Interface mutations in a minibinder against ferredoxin V

The starting design is an 85-residue helical minibinder that sits with its first and fourth helices against a mostly helical surface of ferredoxin V from Pseudomonadota. All structures and binding changes here are computational predictions, not measurements.

Target sequence: MPNITFSSPKMKKDLTVYAAAGDRKTILGVAQDHQVAIDCECQKGECGSCTVEVIHIGNKPPMGVHVTEKEKLTLLTSGKLKLKDFEELELLDLAPRYRLACQYMLLDEDIVVKF

Starting binder sequence: SAIRRDMNMLLSILKRILNMLKEQTHSKRIKRLIRELIMKINRYARTDDARELRALAEKHKHIKHEDLRNVIQMILDLIEEMENQ

The predicted pose of the binder on its target:
């Protein structure tokens, strides 16, 4: 079962929960279900308030195919992704380290979510 | 002179951001500024002359629209980088 670990200076300790891709939830949705306070203003992927760092447990590099154009450009405008870093990610077909929690649909993978 | 291909790629990314912001805003004033920025980016890409783009970006670098302000600063930073090579 995929594990999601939420970690933040705002939390007294990390929280690990089980969340399967079949539940069709986002990182934000799972956080809300478990009383983890991730900021969110728009839930449309436009404002960047729900930006989190996603660290994949294991050695598989994150693929860029699951990141929409809109999310990538929002990360640029919110300052979580620099212009030159974006260029490199596009050339290598990689996902950014920072993601919008409201747009990240769960996969069957183990991740750490830092906010 | 910078590698022109790399400059044109970065300018293309900036135009993609500007088009996204144009679709997200309801402000006619912001849409007009965005269209003007895109036009000056295209001229810079074609002519390697950043003077009009720089002037427009400097004029609006303190605009209240946070996302557009960030893009304008990215434009200014890119121009500076190209001129310091």
């Amino acid at each position: 079962m995929p594990n999601i670990t939420f970690s933040s200076p705002k939390m007294k300790k990390d929280l690990t929960v089980y969340a399967a891709a079949g539940d069709r939830k986002t990182i934000l949705g799972v956080a809300q279900d478990h009383q983890v306070a991730i900021d969110c203003e728009c839930q449309k992927g436009e404002c960047g308030s729900c930006t989190v760092e996603v660290i994949h447990i294991g050695n598989k590099p994150p693929m860029g195919v699951h990141v929409t154009e809109k999310e990538k450009l929002t990360l640029l405008t919110s300052g979580k992704l620099k212009l030159k870093d974006f260029e490199e990610l596009e050339l290598l077909d990689l996902a950014p380290r920072y993601r919008l929690a409201c747009q990240y649909m769960l996969l069957d993978e183990d991740i750490v979510v830092k906010f | 002179s910078a590698i022109r291909r790399d400059m044109n790629m970065l300018l293309s990314i900036l135009k993609r951001i500007l088009n996204m912001l144009k679709e997200q805003t309801h402000s006619k004033r912001i849409k007009r500024l965005i269209r003007e920025l895109i036009m000056k980016i295209n001229r810079y890409a074609r002519t390697d002359d950043a003077r009009e783009l720089r002037a427009l970006a400097e004029k609006h670098k303190h605009i209240k629209h946070e996302d557009l302000r960030n893009v304008i600063q990215m434009i200014l930073d890119l121009i500076e980088e190209m001129e310091n090579q």

Along binder helix 1, Met9, Leu10, Ile13, Leu14, Ile17 and Met20 cover a patch that includes target Leu73, Leu76, Leu83 and Phe86, while Arg16 forms salt bridges with target Glu69 and Glu90. From binder helix 4, Asn70 hydrogen bonds to the backbone of target Thr77, and Glu81 pairs with target Lys84. Each trial is compared with the baseline, the best design so far.

Trial 1 changes binder Lys28 to Arg and Asp67 to Gln. Lys28, in helix 2, has no lasting target contact, and Asp67, in helix 4, rests against target Thr77. The modelled interface improves greatly, and both mutations enter the baseline. Gln67 hydrogen bonds to target Thr77 and to the loop backbone at Glu46 and Cys47, and binder Leu21 now meets Thr77 too. Arg28 stays out of contact. Gln67 is the likelier contributor, since a longer, neutral amide can donate hydrogen bonds near an acidic loop residue, but this trial does not separate the mutations.

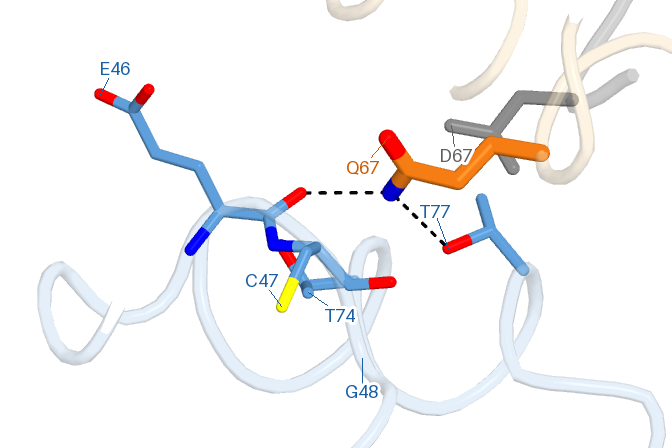
Binder Asp67 to Gln near target Glu46, Cys47 and Thr77, with the old side chain gray, the new one orange and target residues blue. Throughout, dashed lines are the polar contacts of just the one model drawn; the text follows the consensus of the predictions, so the two can differ.

Trial 2 combines Leu14 to Met, in helix 1, with Gln67 to Tyr. Leu14 lies against target Leu83, and Gln67 links the target loop and Thr77. The variant is predicted to bind worse and is set aside. Met14 only grazes Leu83. Tyr67 lies along target Cys47, Thr77 and Ser78, trading the glutamine's hydrogen bonds for bonding to the Gly48 backbone. Either that exchange or the looser fit at Leu83 could account for the loss.

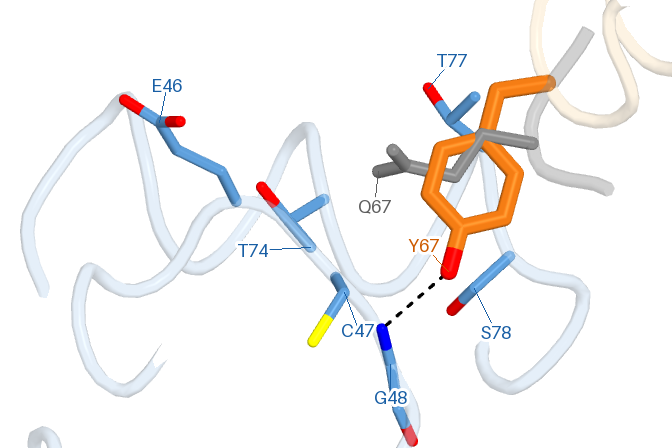
Binder Gln67 to Tyr beside target Glu46, Cys47, Gly48, Thr77 and Ser78.

In trial 3, the mutation is Ile17 to Ala, at a helix 1 position that presses on target Leu73 and Leu76. This design scores above the baseline and replaces it. Ala17 only brushes those leucines and target Thr77. Binder Val71 gains contact with Thr77, although Gln67 no longer rests on target Cys47. A smaller side chain may let the two binder helices settle more comfortably against the target.

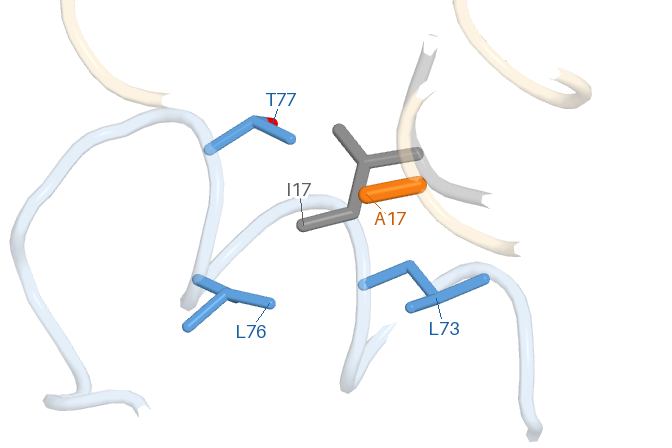
Binder Ile17 to Ala facing target Leu73, Leu76 and Thr77.

Trial 4 changes Asp6 to Thr and Met9 to Arg, early in helix 1. Asp6 sits near the like charge of target Glu87, and Met9 touches target Glu87 and Leu91. The modelled interface is essentially unchanged, so the baseline stands. Thr6 hardly reaches Glu87, while Arg9 forms a salt bridge with it and still touches Leu91. The better charge match may bring little because water screens charges at the interface rim.

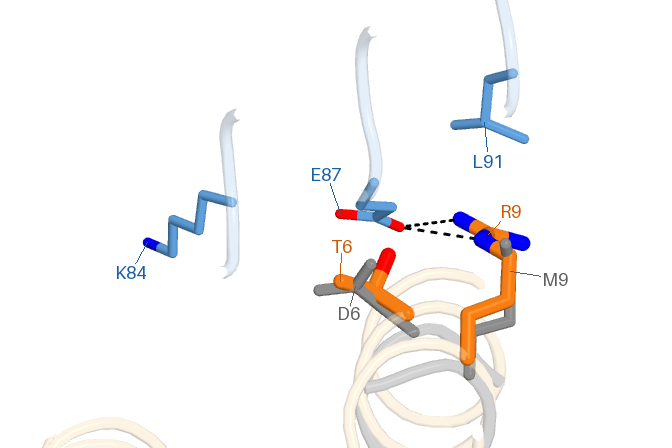
Binder Asp6 to Thr and Met9 to Arg with target Lys84, Glu87 and Leu91.

Trial 5 makes two charge-preserving mutations, Asp6 to Glu and Arg16 to Lys. Asp6 neighbours target Glu87, while Arg16 bridges target Glu69 and Glu90 and leans on Leu73. The variant scores about level with the baseline and is not kept. Glu6 pairs with target Lys84 but remains close to Glu87. Lys16 keeps the Glu69 and Leu73 contacts and loses Glu90. The gained and lost salt bridges may cancel, or neither may matter much.

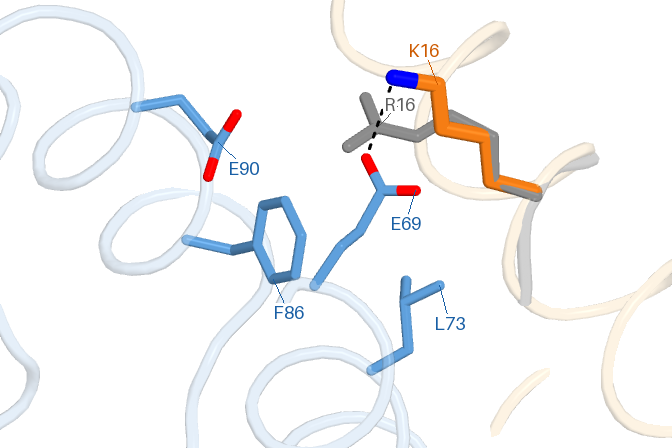
Binder Arg16 to Lys among target Glu69, Leu73, Phe86 and Glu90.

Trial 6 changes Val71 to Glu, where helix 4 meets target Thr77. The modelled interface deteriorates sharply, and Val71 stays. The variant cannot be placed reliably on the target, so its contacts are unknown. A plausible cause is the cost of stripping water from a carboxylate to fit it into a snug site with no positive partner.

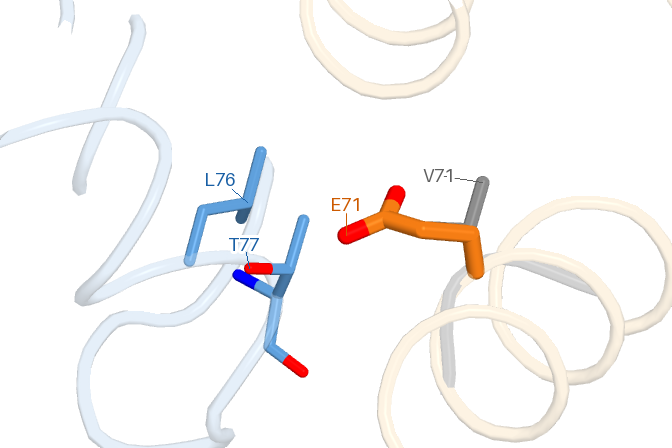
Binder Val71 to Glu, overlaid on the baseline's pose, near target Leu76 and Thr77.

Trial 7 pairs Ile13 to Met with Gln24 to Tyr, both in helix 1. Ile13 nestles against target Leu83, Phe86 and Glu87, and Gln24 touches target Glu46. The pair scores below the baseline and is dropped. Met13 keeps the isoleucine's partners and adds target Glu90, and Tyr24 still touches Glu46, but binder Met20 loses target Lys70. Flexible methionine may fit less well than branched isoleucine, or the tyrosine ring may displace the end of the helix.

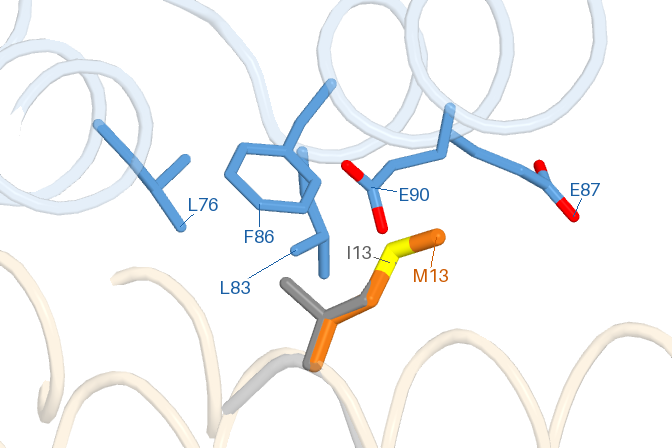
Binder Ile13 to Met with target Leu83, Phe86, Glu87 and Glu90.

In trial 8, Ile13 to Leu accompanies Met74 to Ile. Ile13 occupies the site at target Leu83, Phe86 and Glu87, and Met74, in helix 4, contacts target Leu76. Predicted binding is worse, leaving the baseline in place. Leu13 lies instead against target Lys72, Leu76 and Glu90, and Ile74 touches both Leu76 and Phe86. Binder Leu10, Leu14 and Met20 lose target Lys84, Leu83 and Lys70, respectively, and like charges approach each other, including binder Arg16 and target Lys72. The altered shapes appear to shift the binder, though neither mutation can be blamed alone.

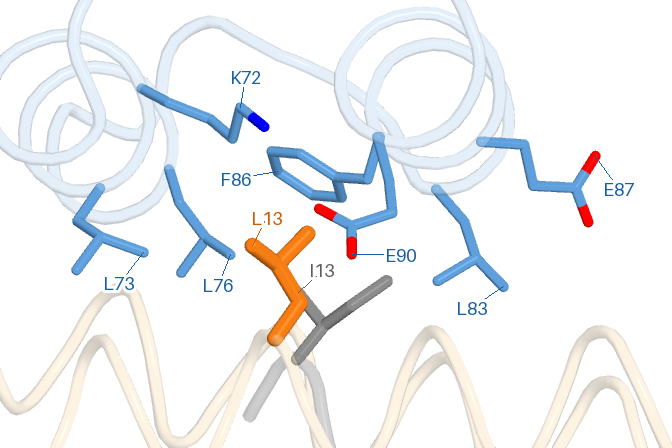
Binder Ile13 to Leu with target Lys72, Leu76, Leu83, Phe86 and Glu90.

Trial 9 changes Asp6 to Tyr and Gln67 to Tyr. Asp6 lies near target Glu87, and Gln67 hydrogen bonds to target Thr77 and the Glu46 backbone. The design is predicted to bind about as well as the baseline, which is retained. Tyr6 skims target Lys84, and Tyr67 again covers target Cys47, Thr77 and Ser78 while bonding to the Gly48 backbone. Tyrosine thus seems tolerable at 67 here. That casts suspicion on Met14 in trial 2, although the baselines differ and Tyr6 could be compensating.

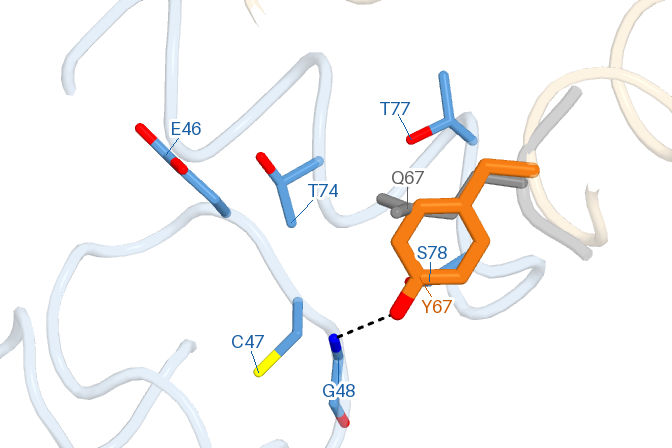
Binder Gln67 to Tyr alongside target Glu46, Cys47, Gly48, Thr77 and Ser78.

Trial 10 changes Arg16 to Ser, at the position that pairs with target Glu69 and Glu90 and touches Leu73. The modelled interface holds roughly steady, and the baseline keeps arginine. Ser16 retains only the Leu73 contact. The salt bridges apparently add little net benefit, perhaps because these charged groups are as well satisfied by water.

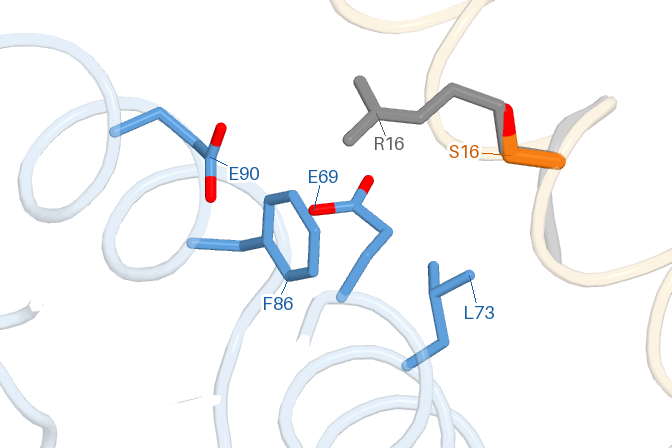
Binder Arg16 to Ser among target Glu69, Leu73, Phe86 and Glu90.

Trial 11 introduces Leu10 to Gln in helix 1, where the leucine contacts target Leu83, Lys84 and Glu87. Predicted binding is much the same, and the mutation is not carried forward. Gln10 stays against Leu83 and hydrogen bonds to Glu87, which may make up for the nonpolar contact it gives up.

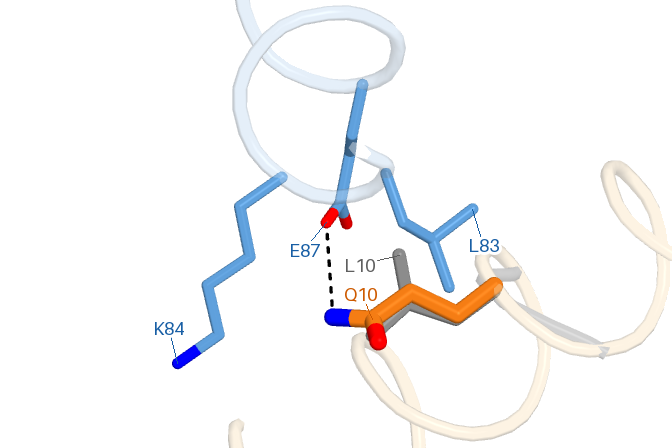
Binder Leu10 to Gln beside target Leu83, Lys84 and Glu87.

Trial 12 changes Ala45 to Val in helix 2, where the alanine has no persistent contact with the target. The variant scores on a par with the baseline and does not replace it. Val45 also stays clear of the target, which probably explains why the added bulk makes little difference.

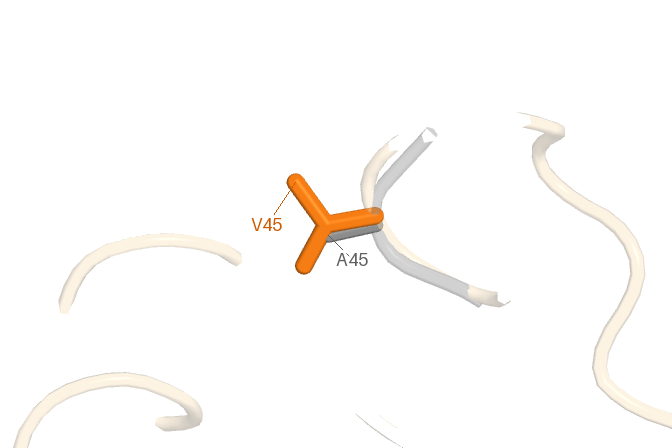
Binder Ala45 to Val, with no target residue near enough to draw.

Trial 13 combines Asp6 to Leu with Ala17 to Ile. Asp6 is close to target Glu87, and Ala17 lightly touches target Leu73, Leu76 and Thr77. The modelled interface deteriorates, and neither mutation is kept. Leu6 scarcely meets Glu87. Ile17 presses on both target leucines again, while binder Leu10 and Ile13 lose Glu87 and binder Met9 loses target Leu91. In agreement with trial 3, bulk at 17 seems to lever the early part of helix 1 away.

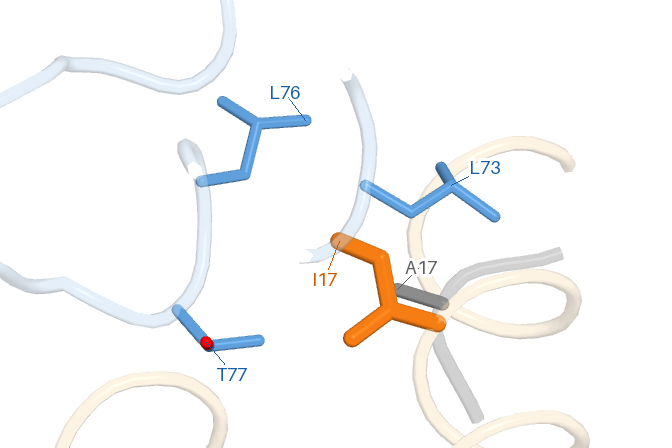
Binder Ala17 to Ile facing target Leu73, Leu76 and Thr77.

In trial 14, the mutation is Leu21 to Asp, at a helix 1 position resting on target Thr77. The variant is predicted to bind far worse and is discarded. No dependable arrangement of the complex emerges, so no new contacts can be described. As at binder position 71, a negative charge probably cannot stand in for a nonpolar side chain against this threonine.

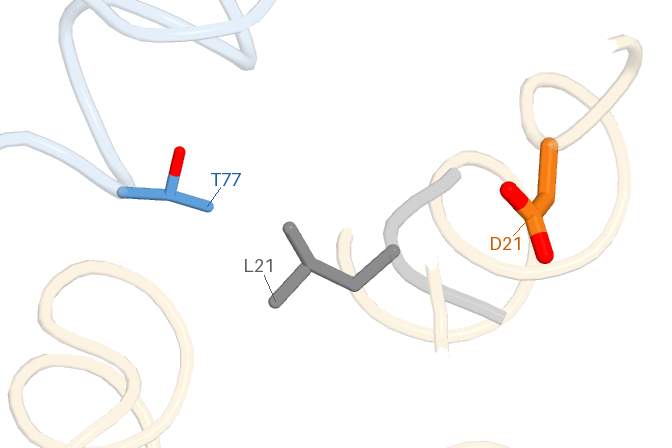
Binder Leu21 to Asp, overlaid on the baseline's pose, next to target Thr77.

Trial 15 changes Asp6 to Ser and Ala17 to Leu. Asp6 neighbours target Glu87, and Ala17 just reaches target Leu73, Leu76 and Thr77. The result scores far below the baseline, which stays. Ser6 has only a glancing contact with Glu87. Leu17 sits against the two target leucines, but binder Leu21 and Val71 both lose Thr77. Because other replacements at 6 appear in neutral variants, the likelier cause is Leu17 wedging the binder away from the threonine.

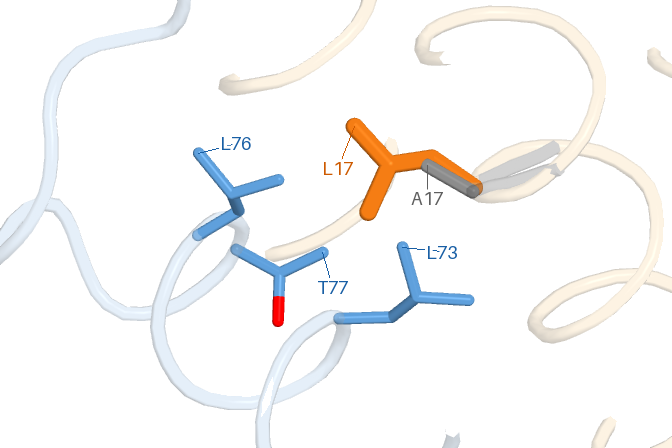
Binder Ala17 to Leu facing target Leu73, Leu76 and Thr77.

Trial 16 pairs Ile13 to Phe with Gln67 to Ser. Ile13 contacts target Leu83, Phe86 and Glu87, and Gln67 bonds to target Glu46 and Thr77. This design is predicted to bind worse and is not adopted. Phe13 keeps Phe86 but otherwise moves to target Lys72, Leu73 and Leu76, and binder Met9, Leu10 and Leu14 lose target Glu87, Lys84 and Leu83, respectively. Ser67 only brushes target Cys47 and Thr77. The ring seems to shift helix 1 and the serine seems too short for the hydrogen bonds, so both may contribute.

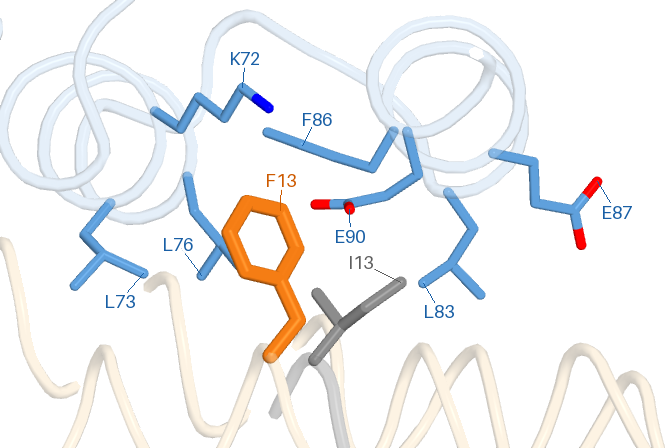
Binder Ile13 to Phe with target Lys72, Leu73, Leu76, Leu83 and Phe86.

Trial 17 changes Met7 to Arg in helix 1 and Arg28 to Lys in helix 2. Neither old residue consistently touches the target. The modelled interface is about as good as before, and the baseline is retained. The new residues also make no lasting contact, though binder Met9 loses target Leu91. Restoring Lys28 at no evident cost suggests that Gln67 supplies the gain in trial 1.

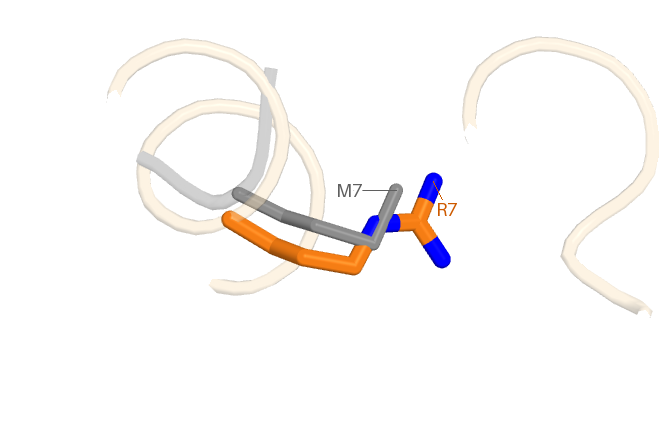
Binder Met7 to Arg, with no target residue near enough to draw.

The best design overall is that of trial 3, which carries Ile17 to Ala, Lys28 to Arg and Asp67 to Gln. It is predicted to bind far better than the starting design, and its interface is modelled with confidence.

Final binder sequence: SAIRRDMNMLLSILKRALNMLKEQTHSRRIKRLIRELIMKINRYARTDDARELRALAEKHKHIKHEQLRNVIQMILDLIEEMENQ

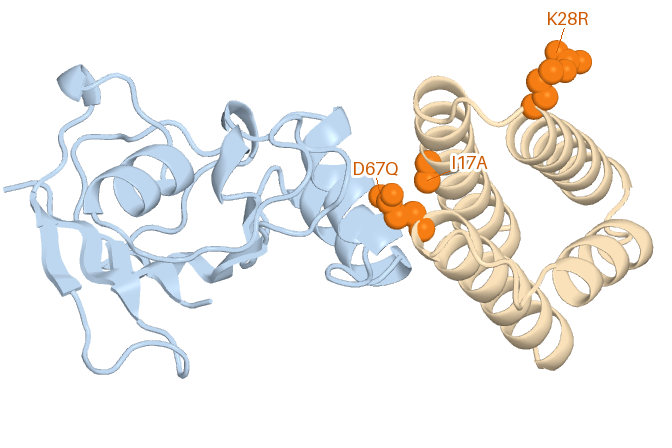
The whole final complex, with the target pale blue, the binder pale orange and the side chains that differ from the start as orange spheres.

The predictions favor a binder that closes around target Thr77, with nonpolar Leu21 and Val71 against it and a small alanine at 17 that appears to leave them room. At binder position 67 they favor glutamine, long enough to hydrogen bond to both Thr77 and the target's Glu46 backbone, although tyrosine is tolerated in one combination. Over target Leu83 and Phe86 they favor keeping binder Ile13 and Leu14, with the caveat that every replacement there comes with a second mutation.

The predictions are largely indifferent to the charge pairing tried at binder positions 6, 9 and 16, to glutamine at 10, and to the mutations outside the interface at 7, 28 and 45. They most clearly disfavor an acidic side chain at 21 or 71, and a bulky one such as leucine or isoleucine at 17.